# Fitting a minibinder to a LysM protein

The target is the peptidoglycan-binding protein LysM from Bacteroidota, possibly just one domain of it: MLESMRADIISKDKIQYKLKYNRFKNSLARVESMNNWKEFNRYGFIGKYQFGKSALEATGYGSITLLDFKVNPGIFPEAEQEKAMDILLKINETSLNEYFKRYVGYTVSDTIRITRAGILAAAHLAGPANVRQYLDSFGSKNLKDRMGTSISDYLYRFSR

The starting binder is a helical miniprotein of 64 residues: EEEEEEERLKKMYRKALKDFTIEQLEELLEFMEELSSESNDNSRYTRTLIKVIKEMLEERRKEQ

The two are predicted to dock like this:
């Protein structure tokens, strides 16, 4: 009797987790490429999630070059980009697991509420090492990309 | 040819995971095995990453 109720509760939790995960990925794709899996830029970021060289290497797609992707985006199809993103998010999440425990729920620099989604989005932007530096410095080491977007911008944007 | 590609992948994965603890490798392995099972994904990349994680776990458990 209680086993069927427990299984139903676990099933609902899985559905809610998947919905939140998919919303997170969709938000990240909109920010990075406006959902365009063929997108690229002059700095060598490619695809729906704007994978950089390190991200491509970490997921096993390190042989894909900007030039080859420009000429034929089909060498890195959307379905493979989704798999690469799932693997990359898990690698980053696992790499930062102690930092979630330490910092989620706190506010840094008086204005930046630290959330799980914010940490993951910032790690996608700047890599887990730079997110660690930001958190351990209480926000003073706030790396920006070439477009002026900072770790704190991602933390704030995805804190909702 | 195929073996050379697999060795390239293993090198990339080992570099990405070099600082993971045993506990982190175990967490990632569980995720990868679920991913492979749920999606029917038997891609070279998935299989190779699972192999690498298992090899790294074996190596590090011997160092205890």

The site is mostly helical. The binder's first helix lies against target Ala58 and its neighbors, while its second helix and the preceding loop cover target Ile87 through Ser95. A later binder loop reaches target Lys83. All complexes here are computer models, and every binding outcome is a prediction drawn from them.

Each mutant is built from, and compared with, the best design so far, called the working design. Replacements are always in the binder.

## Around target Thr94 and Gly60

Q: What happens when Gln24Leu is paired with Ser43Leu?

A: The pair is computed to be strongly unfavorable and is dropped. Gln24, in helix 2, rests on target Thr94 and hydrogen-bonds to its backbone, while loop residue Ser43 only grazes target Lys83. Leucine cannot make that bond, but the mutant has no reliable pose, and neither replacement can be singled out.

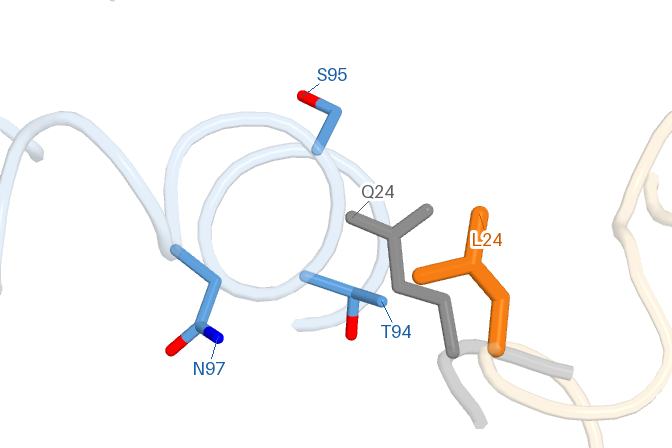
Gln24Leu beside target Thr94, Ser95 and Asn97, with the old side chain gray, the new one orange and target residues blue. Only one of the repeated predictions is pictured each time, with dashes for its possible hydrogen bonds; the description keeps to bonds found in a majority of the models.

Q: How does Leu9Phe fare in helix 1?

A: It is computed to be neutral, so Leu9 stays. The ring meets target Ser63, whereas leucine lies on Gly60. Binder Phe31 and Leu35 gain contact with target Ile87, but Met12, Tyr13 and Leu28 give up some packing, perhaps an even trade.

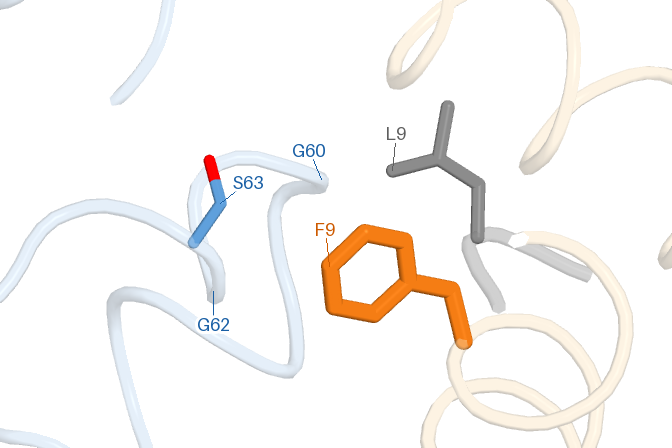
Leu9Phe with target Gly60, Gly62 and Ser63.

Q: What about Phe20Gln with Gln24Asn?

A: Together they are computed to be highly unfavorable, and both are discarded. Phe20, in the loop before helix 2, covers target Ile91, Thr94 and Ser95. Glutamine there gives up a hydrophobic ring, while asparagine shortens the reach of position 24. Either could explain why no dependable pose emerges.

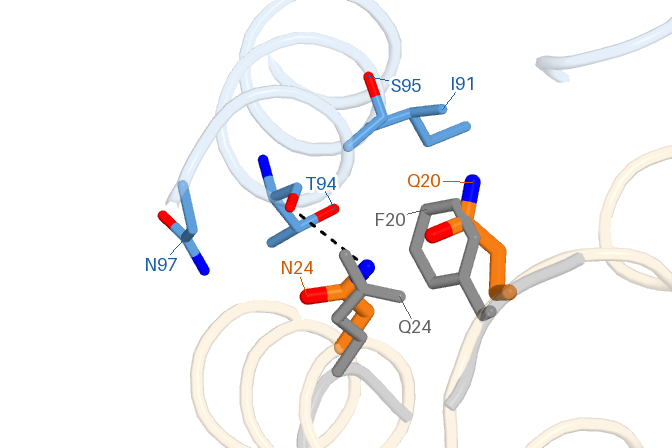
Phe20Gln and Gln24Asn near target Ile91, Thr94, Ser95 and Asn97.

Q: What does Gln24Met do alone?

A: This replacement is computed to be very unfavorable, and Gln24 remains. The binder's placement becomes uncertain. Methionine has similar length but no amide to donate a hydrogen bond to target Thr94, suggesting that filling the space is insufficient.

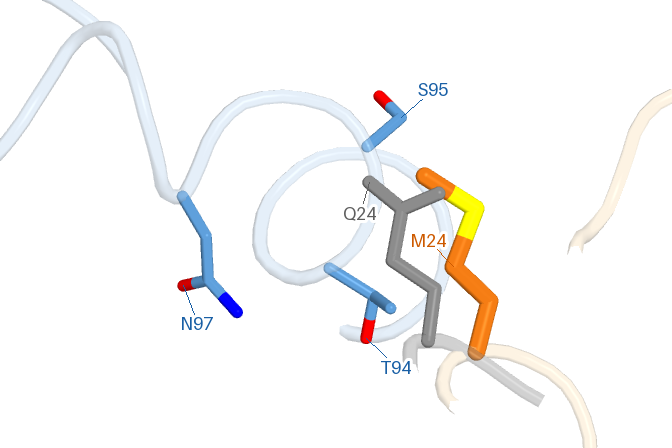
Gln24Met beside target Thr94, Ser95 and Asn97.

Q: How does Met12Asn change things?

A: It is computed to be strongly favorable and enters the working design. This helix 1 position moves its contact from target Gly62 to Glu57, and binder Leu35 now rests on target Ile87. A short polar side chain may suit the acidic neighbor and let the helices settle better.

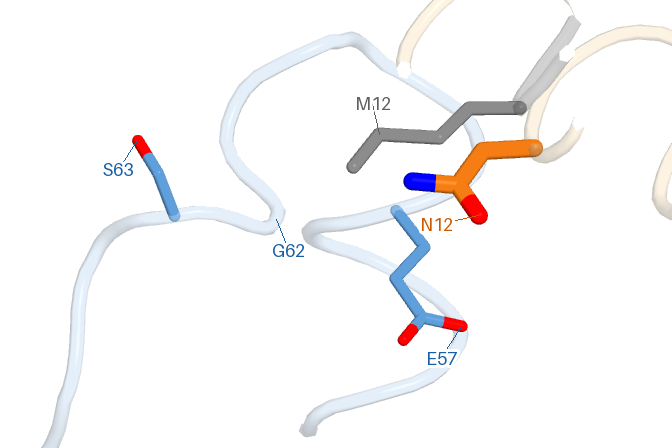
Met12Asn with target Glu57, Gly62 and Ser63.

## The rim and the hydrophobic center

Q: What follows from Arg8Leu plus Asp41Asn?

A: The combination is computed to be neutral and is not kept. Position 8 loses its faint touch on target Ser63, and uncharged Asn41 gives up the salt bridge to target Lys83. New hydrogen bonds may compensate: binder Gln24 to the target Ser95 backbone, and the binder Asn40 backbone to Lys83.

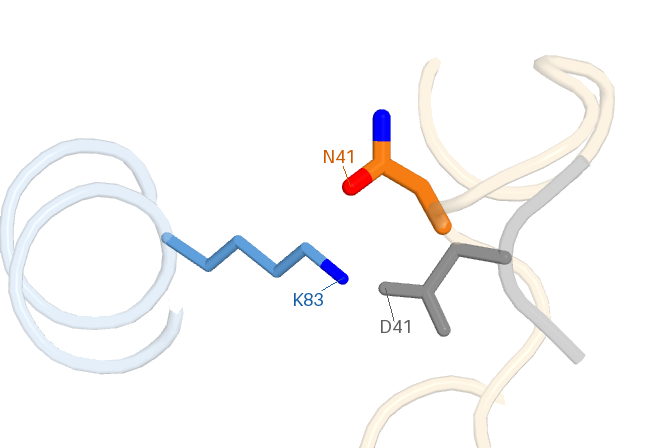
Asp41Asn beside target Lys83.

Q: How does Leu9Phe behave with Asn12 present?

A: Now it is computed to be strongly unfavorable, so leucine stays. The ring again trades target Gly60 for Ser63. Binder Tyr13 loses its packing on target Thr59, and Gln24 loses a hydrogen bond it makes to target Asn97 in the working design. The earlier gains at Ile87 do not recur, which may explain the difference.

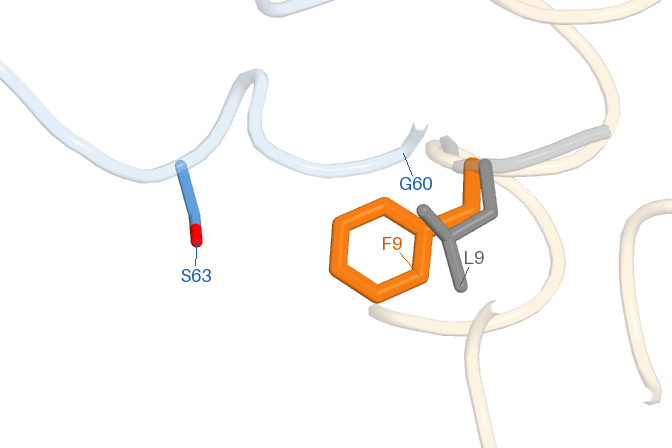
Leu9Phe with target Gly60 and Ser63.

Q: What is the effect of Leu28Met in helix 2?

A: It is computed to be neutral, leaving the working design unchanged. Both side chains pack against target Lys90 and Ile91, as might be expected of hydrophobic residues of similar size.

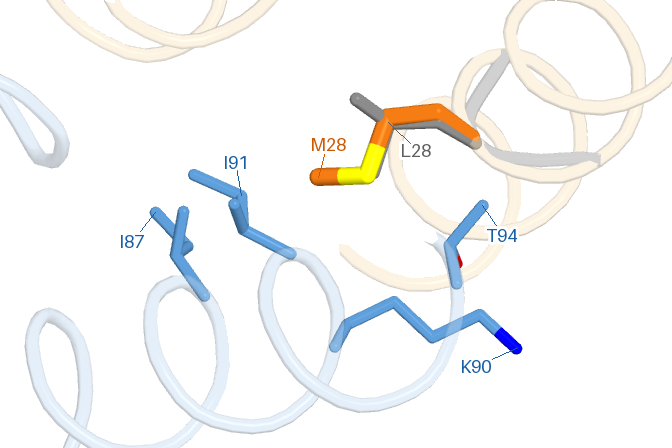
Leu28Met among target Ile87, Lys90, Ile91 and Thr94.

Q: And Asn12Gly together with Gln24Val?

A: This mutant is computed to be very unfavorable and is set aside, with no trustworthy pose. Glycine removes the side chain that meets target Glu57 and can loosen a helix. Valine cannot supply Gln24's hydrogen bonds to target Thr94 and Asn97. Their effects cannot be separated.

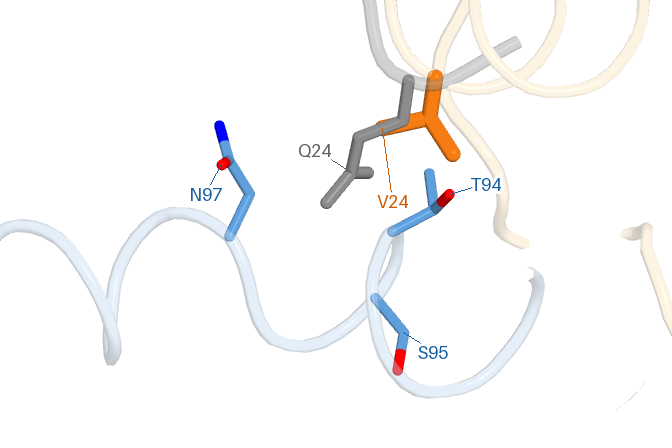
Gln24Val beside target Thr94, Ser95 and Asn97.

Q: What do Phe20Tyr and Glu27Ile do together?

A: They are computed to be highly unfavorable, and neither is retained. Tyrosine adds a hydroxyl to the ring covering target Ile91. Isoleucine removes the charge with which Glu27 pairs with target Lys90, though also its possible repulsion from Glu93. Without a credible pose, the cause remains open.

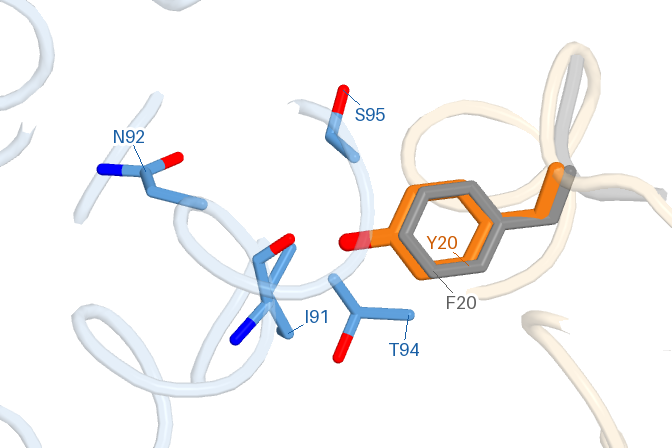
Phe20Tyr, laid onto the working design's pose, with target Ile91, Asn92, Thr94 and Ser95.

Q: How does helix 1 respond to Tyr13Leu?

A: The change is computed to be neutral, and Tyr13 stays. Tyrosine spans target Ala58, Thr59 and Gly60, while leucine reaches only Ala58. The Gln24 bond to target Asn97 also disappears, but binder Phe31 gains target Ile87 and Glu27 no longer sits close to target Glu93, possibly balancing the losses.

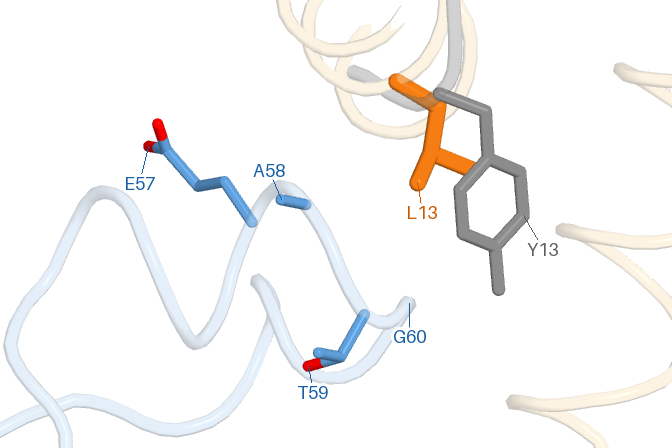
Tyr13Leu with target Glu57, Ala58, Thr59 and Gly60.

Q: What does Leu49Phe do in helix 3?

A: It is computed to be neutral and is not adopted. Leucine only brushes target Ile87, whereas phenylalanine packs on both Ile87 and Ile91. Extra hydrophobic contact here brings no predicted advantage.

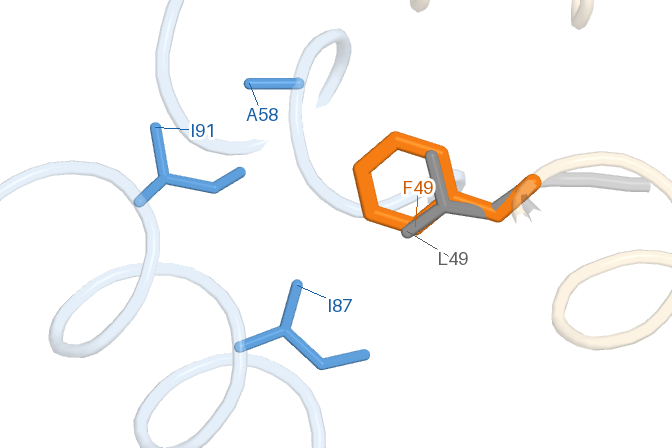
Leu49Phe with target Ala58, Ile87 and Ile91.

Q: What comes of Gln24His?

A: Histidine is computed to be strongly unfavorable, so glutamine remains. It preserves the packing and backbone bond at target Thr94 but misses Asn97, and binder Glu27 slips off Thr94. Tyr13Leu also loses the Asn97 bond without a predicted penalty, so the rigid ring's fit may matter too.

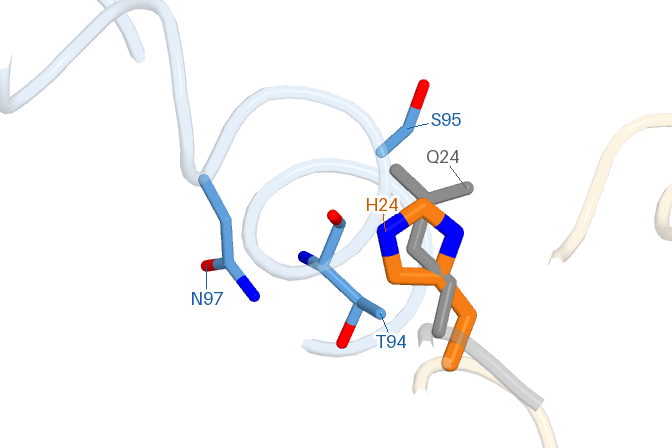
Gln24His beside target Thr94, Ser95 and Asn97.

Q: What about Arg8Asn?

A: This is computed to be neutral, and Arg8 stays. Arginine only skims target Ser63 and asparagine makes no lasting contact, consistent with a peripheral position.

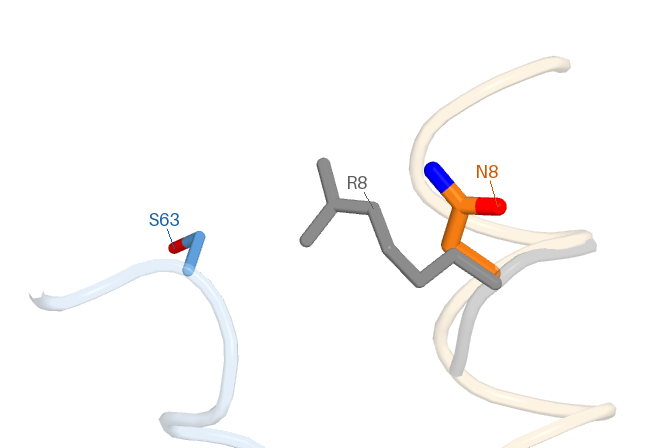
Arg8Asn near target Ser63.

## Along the target helix from Lys83 to Thr94

Q: What happens when Leu28Met is combined with Leu35Tyr?

A: The pair is computed to be favorable, and both join the working design. Met28 keeps the packing on target Lys90 and Ile91. Further along helix 2, Tyr35 exchanges leucine's contact with target Ile87 for packing and a hydrogen bond at Asp86, whose carboxylate suits a hydroxyl donor. Since Leu28Met alone is neutral, tyrosine probably supplies the gain.

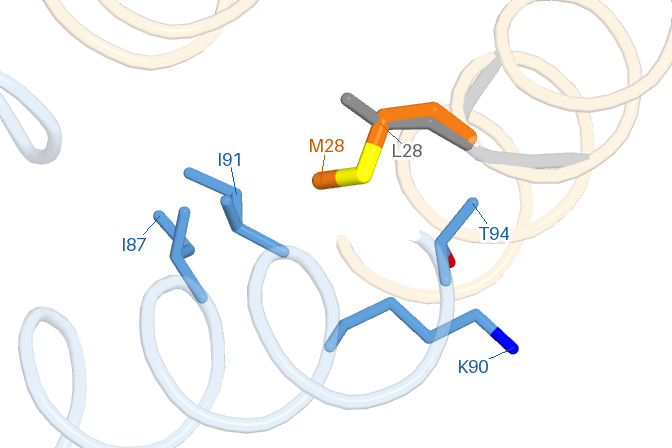
Leu28Met among target Ile87, Lys90, Ile91 and Thr94.

Q: How do Arg8Val and Gln24Leu fare?

A: They are computed to be unfavorable and are dropped. Val8 loses arginine's light touch on target Gly62 and Ser63. Leu24 still packs on target Thr94 but bonds to neither it nor Asn97, and binder Glu27 loses its Thr94 contact. Position 24 is the likelier cause, given the tolerance seen at position 8.

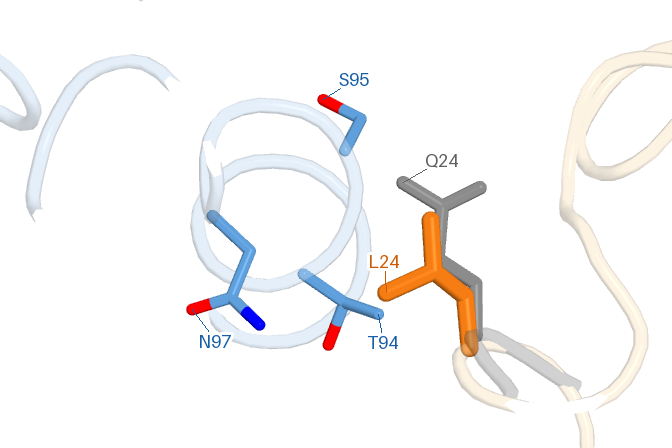
Gln24Leu beside target Thr94, Ser95 and Asn97.

Q: What does Tyr45Ala do in helix 3?

A: It is computed to be favorable and is carried forward. Alanine abandons the ring's packing on target Gly60 and Tyr61, while binder Ser43 and Thr46 form hydrogen bonds to target Lys83. Removing bulk may let these hydroxyls approach the lysine.

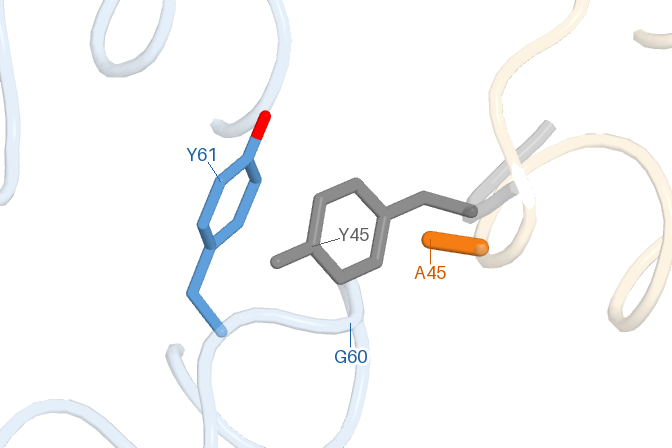
Tyr45Ala with target Gly60 and Tyr61.

Q: What is the result of Leu49Trp?

A: Tryptophan is computed to be unfavorable, so Leu49 stays. Like phenylalanine, it reaches target Ile87 and Ile91. Binder Met28 and Phe31 gain contacts, while Tyr13 loses target Thr59. The larger ring may crowd the interface, though these contacts do not establish that.

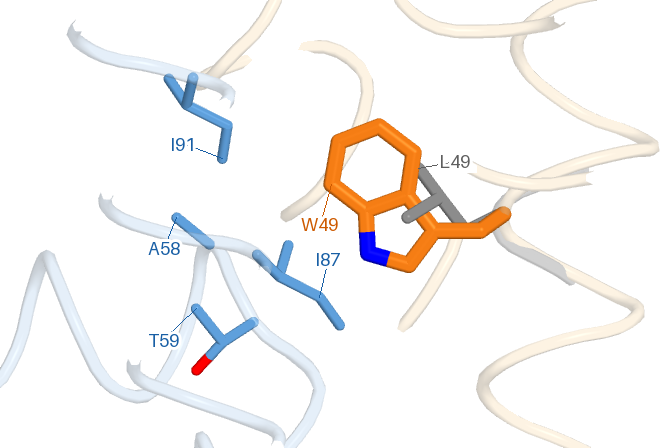
Leu49Trp with target Ala58, Thr59, Ile87 and Ile91.

Q: How does Met28Tyr compare?

A: It is computed to be unfavorable, and Met28 remains. Tyrosine still packs on target Lys90 and Ile91, and binder Glu27 gains a hydrogen bond to target Asn97. The contacts do not explain the setback, but a rigid ring may fit less well than leucine or methionine.

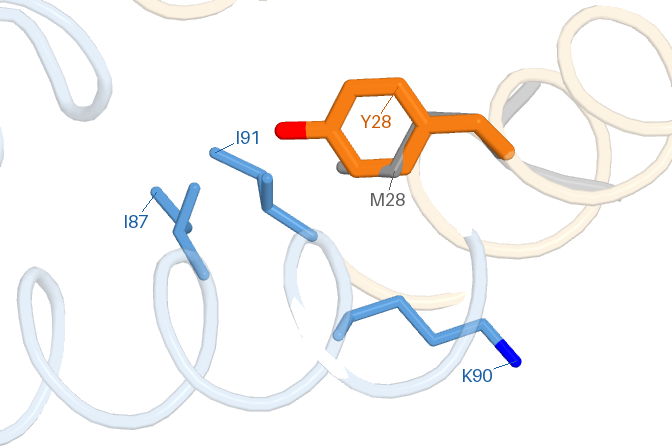
Met28Tyr with target Ile87, Lys90 and Ile91.

## What this target wants

The best design carries Met12Asn, Leu28Met, Leu35Tyr and Tyr45Ala. It has a confidently modeled interface and is predicted to be far better than the start.

Its sequence is: EEEEEEERLKKNYRKALKDFTIEQLEEMLEFMEEYSSESNDNSRATRTLIKVIKEMLEERRKEQ

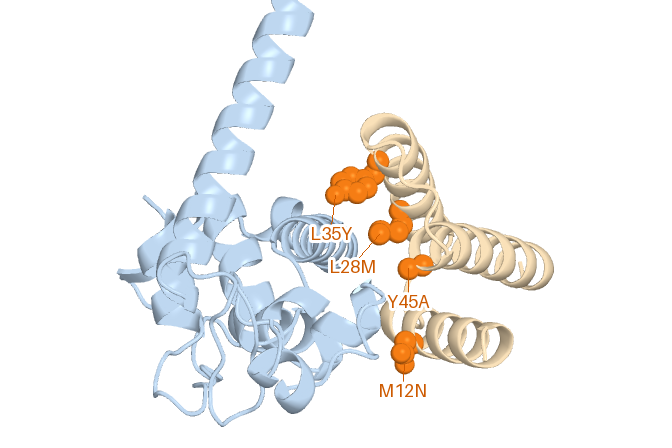
The final complex, with the target pale blue, the binder pale orange and side chains that differ from the start as orange spheres.

The predictions favor a hydrophobic center with well-placed polar groups around it. Binder Phe20, Met28, Phe31 and Met32 cover the patch around target Ile87, Lys90 and Ile91, with leucine or methionine suiting position 28. Beside them, Gln24 bonds to target Thr94 and Asn97, and every mutant that replaces it is predicted to do worse. Glu27 pairs with target Lys90, although neither it nor Phe20 is tested alone.

Around the rim, the models favor small, polar Asn12 at target Glu57 and Tyr35 at target Asp86. They also favor a small residue at 45, with Asp41, Ser43 and Thr46 gathered around target Lys83. Position 8 appears tolerant, and position 13 accepts leucine.

Added bulk is the other thing to avoid. Tyrosine at 28, tryptophan at 49 and, once Asn12 is present, phenylalanine at 9 are all computed to be unfavorable.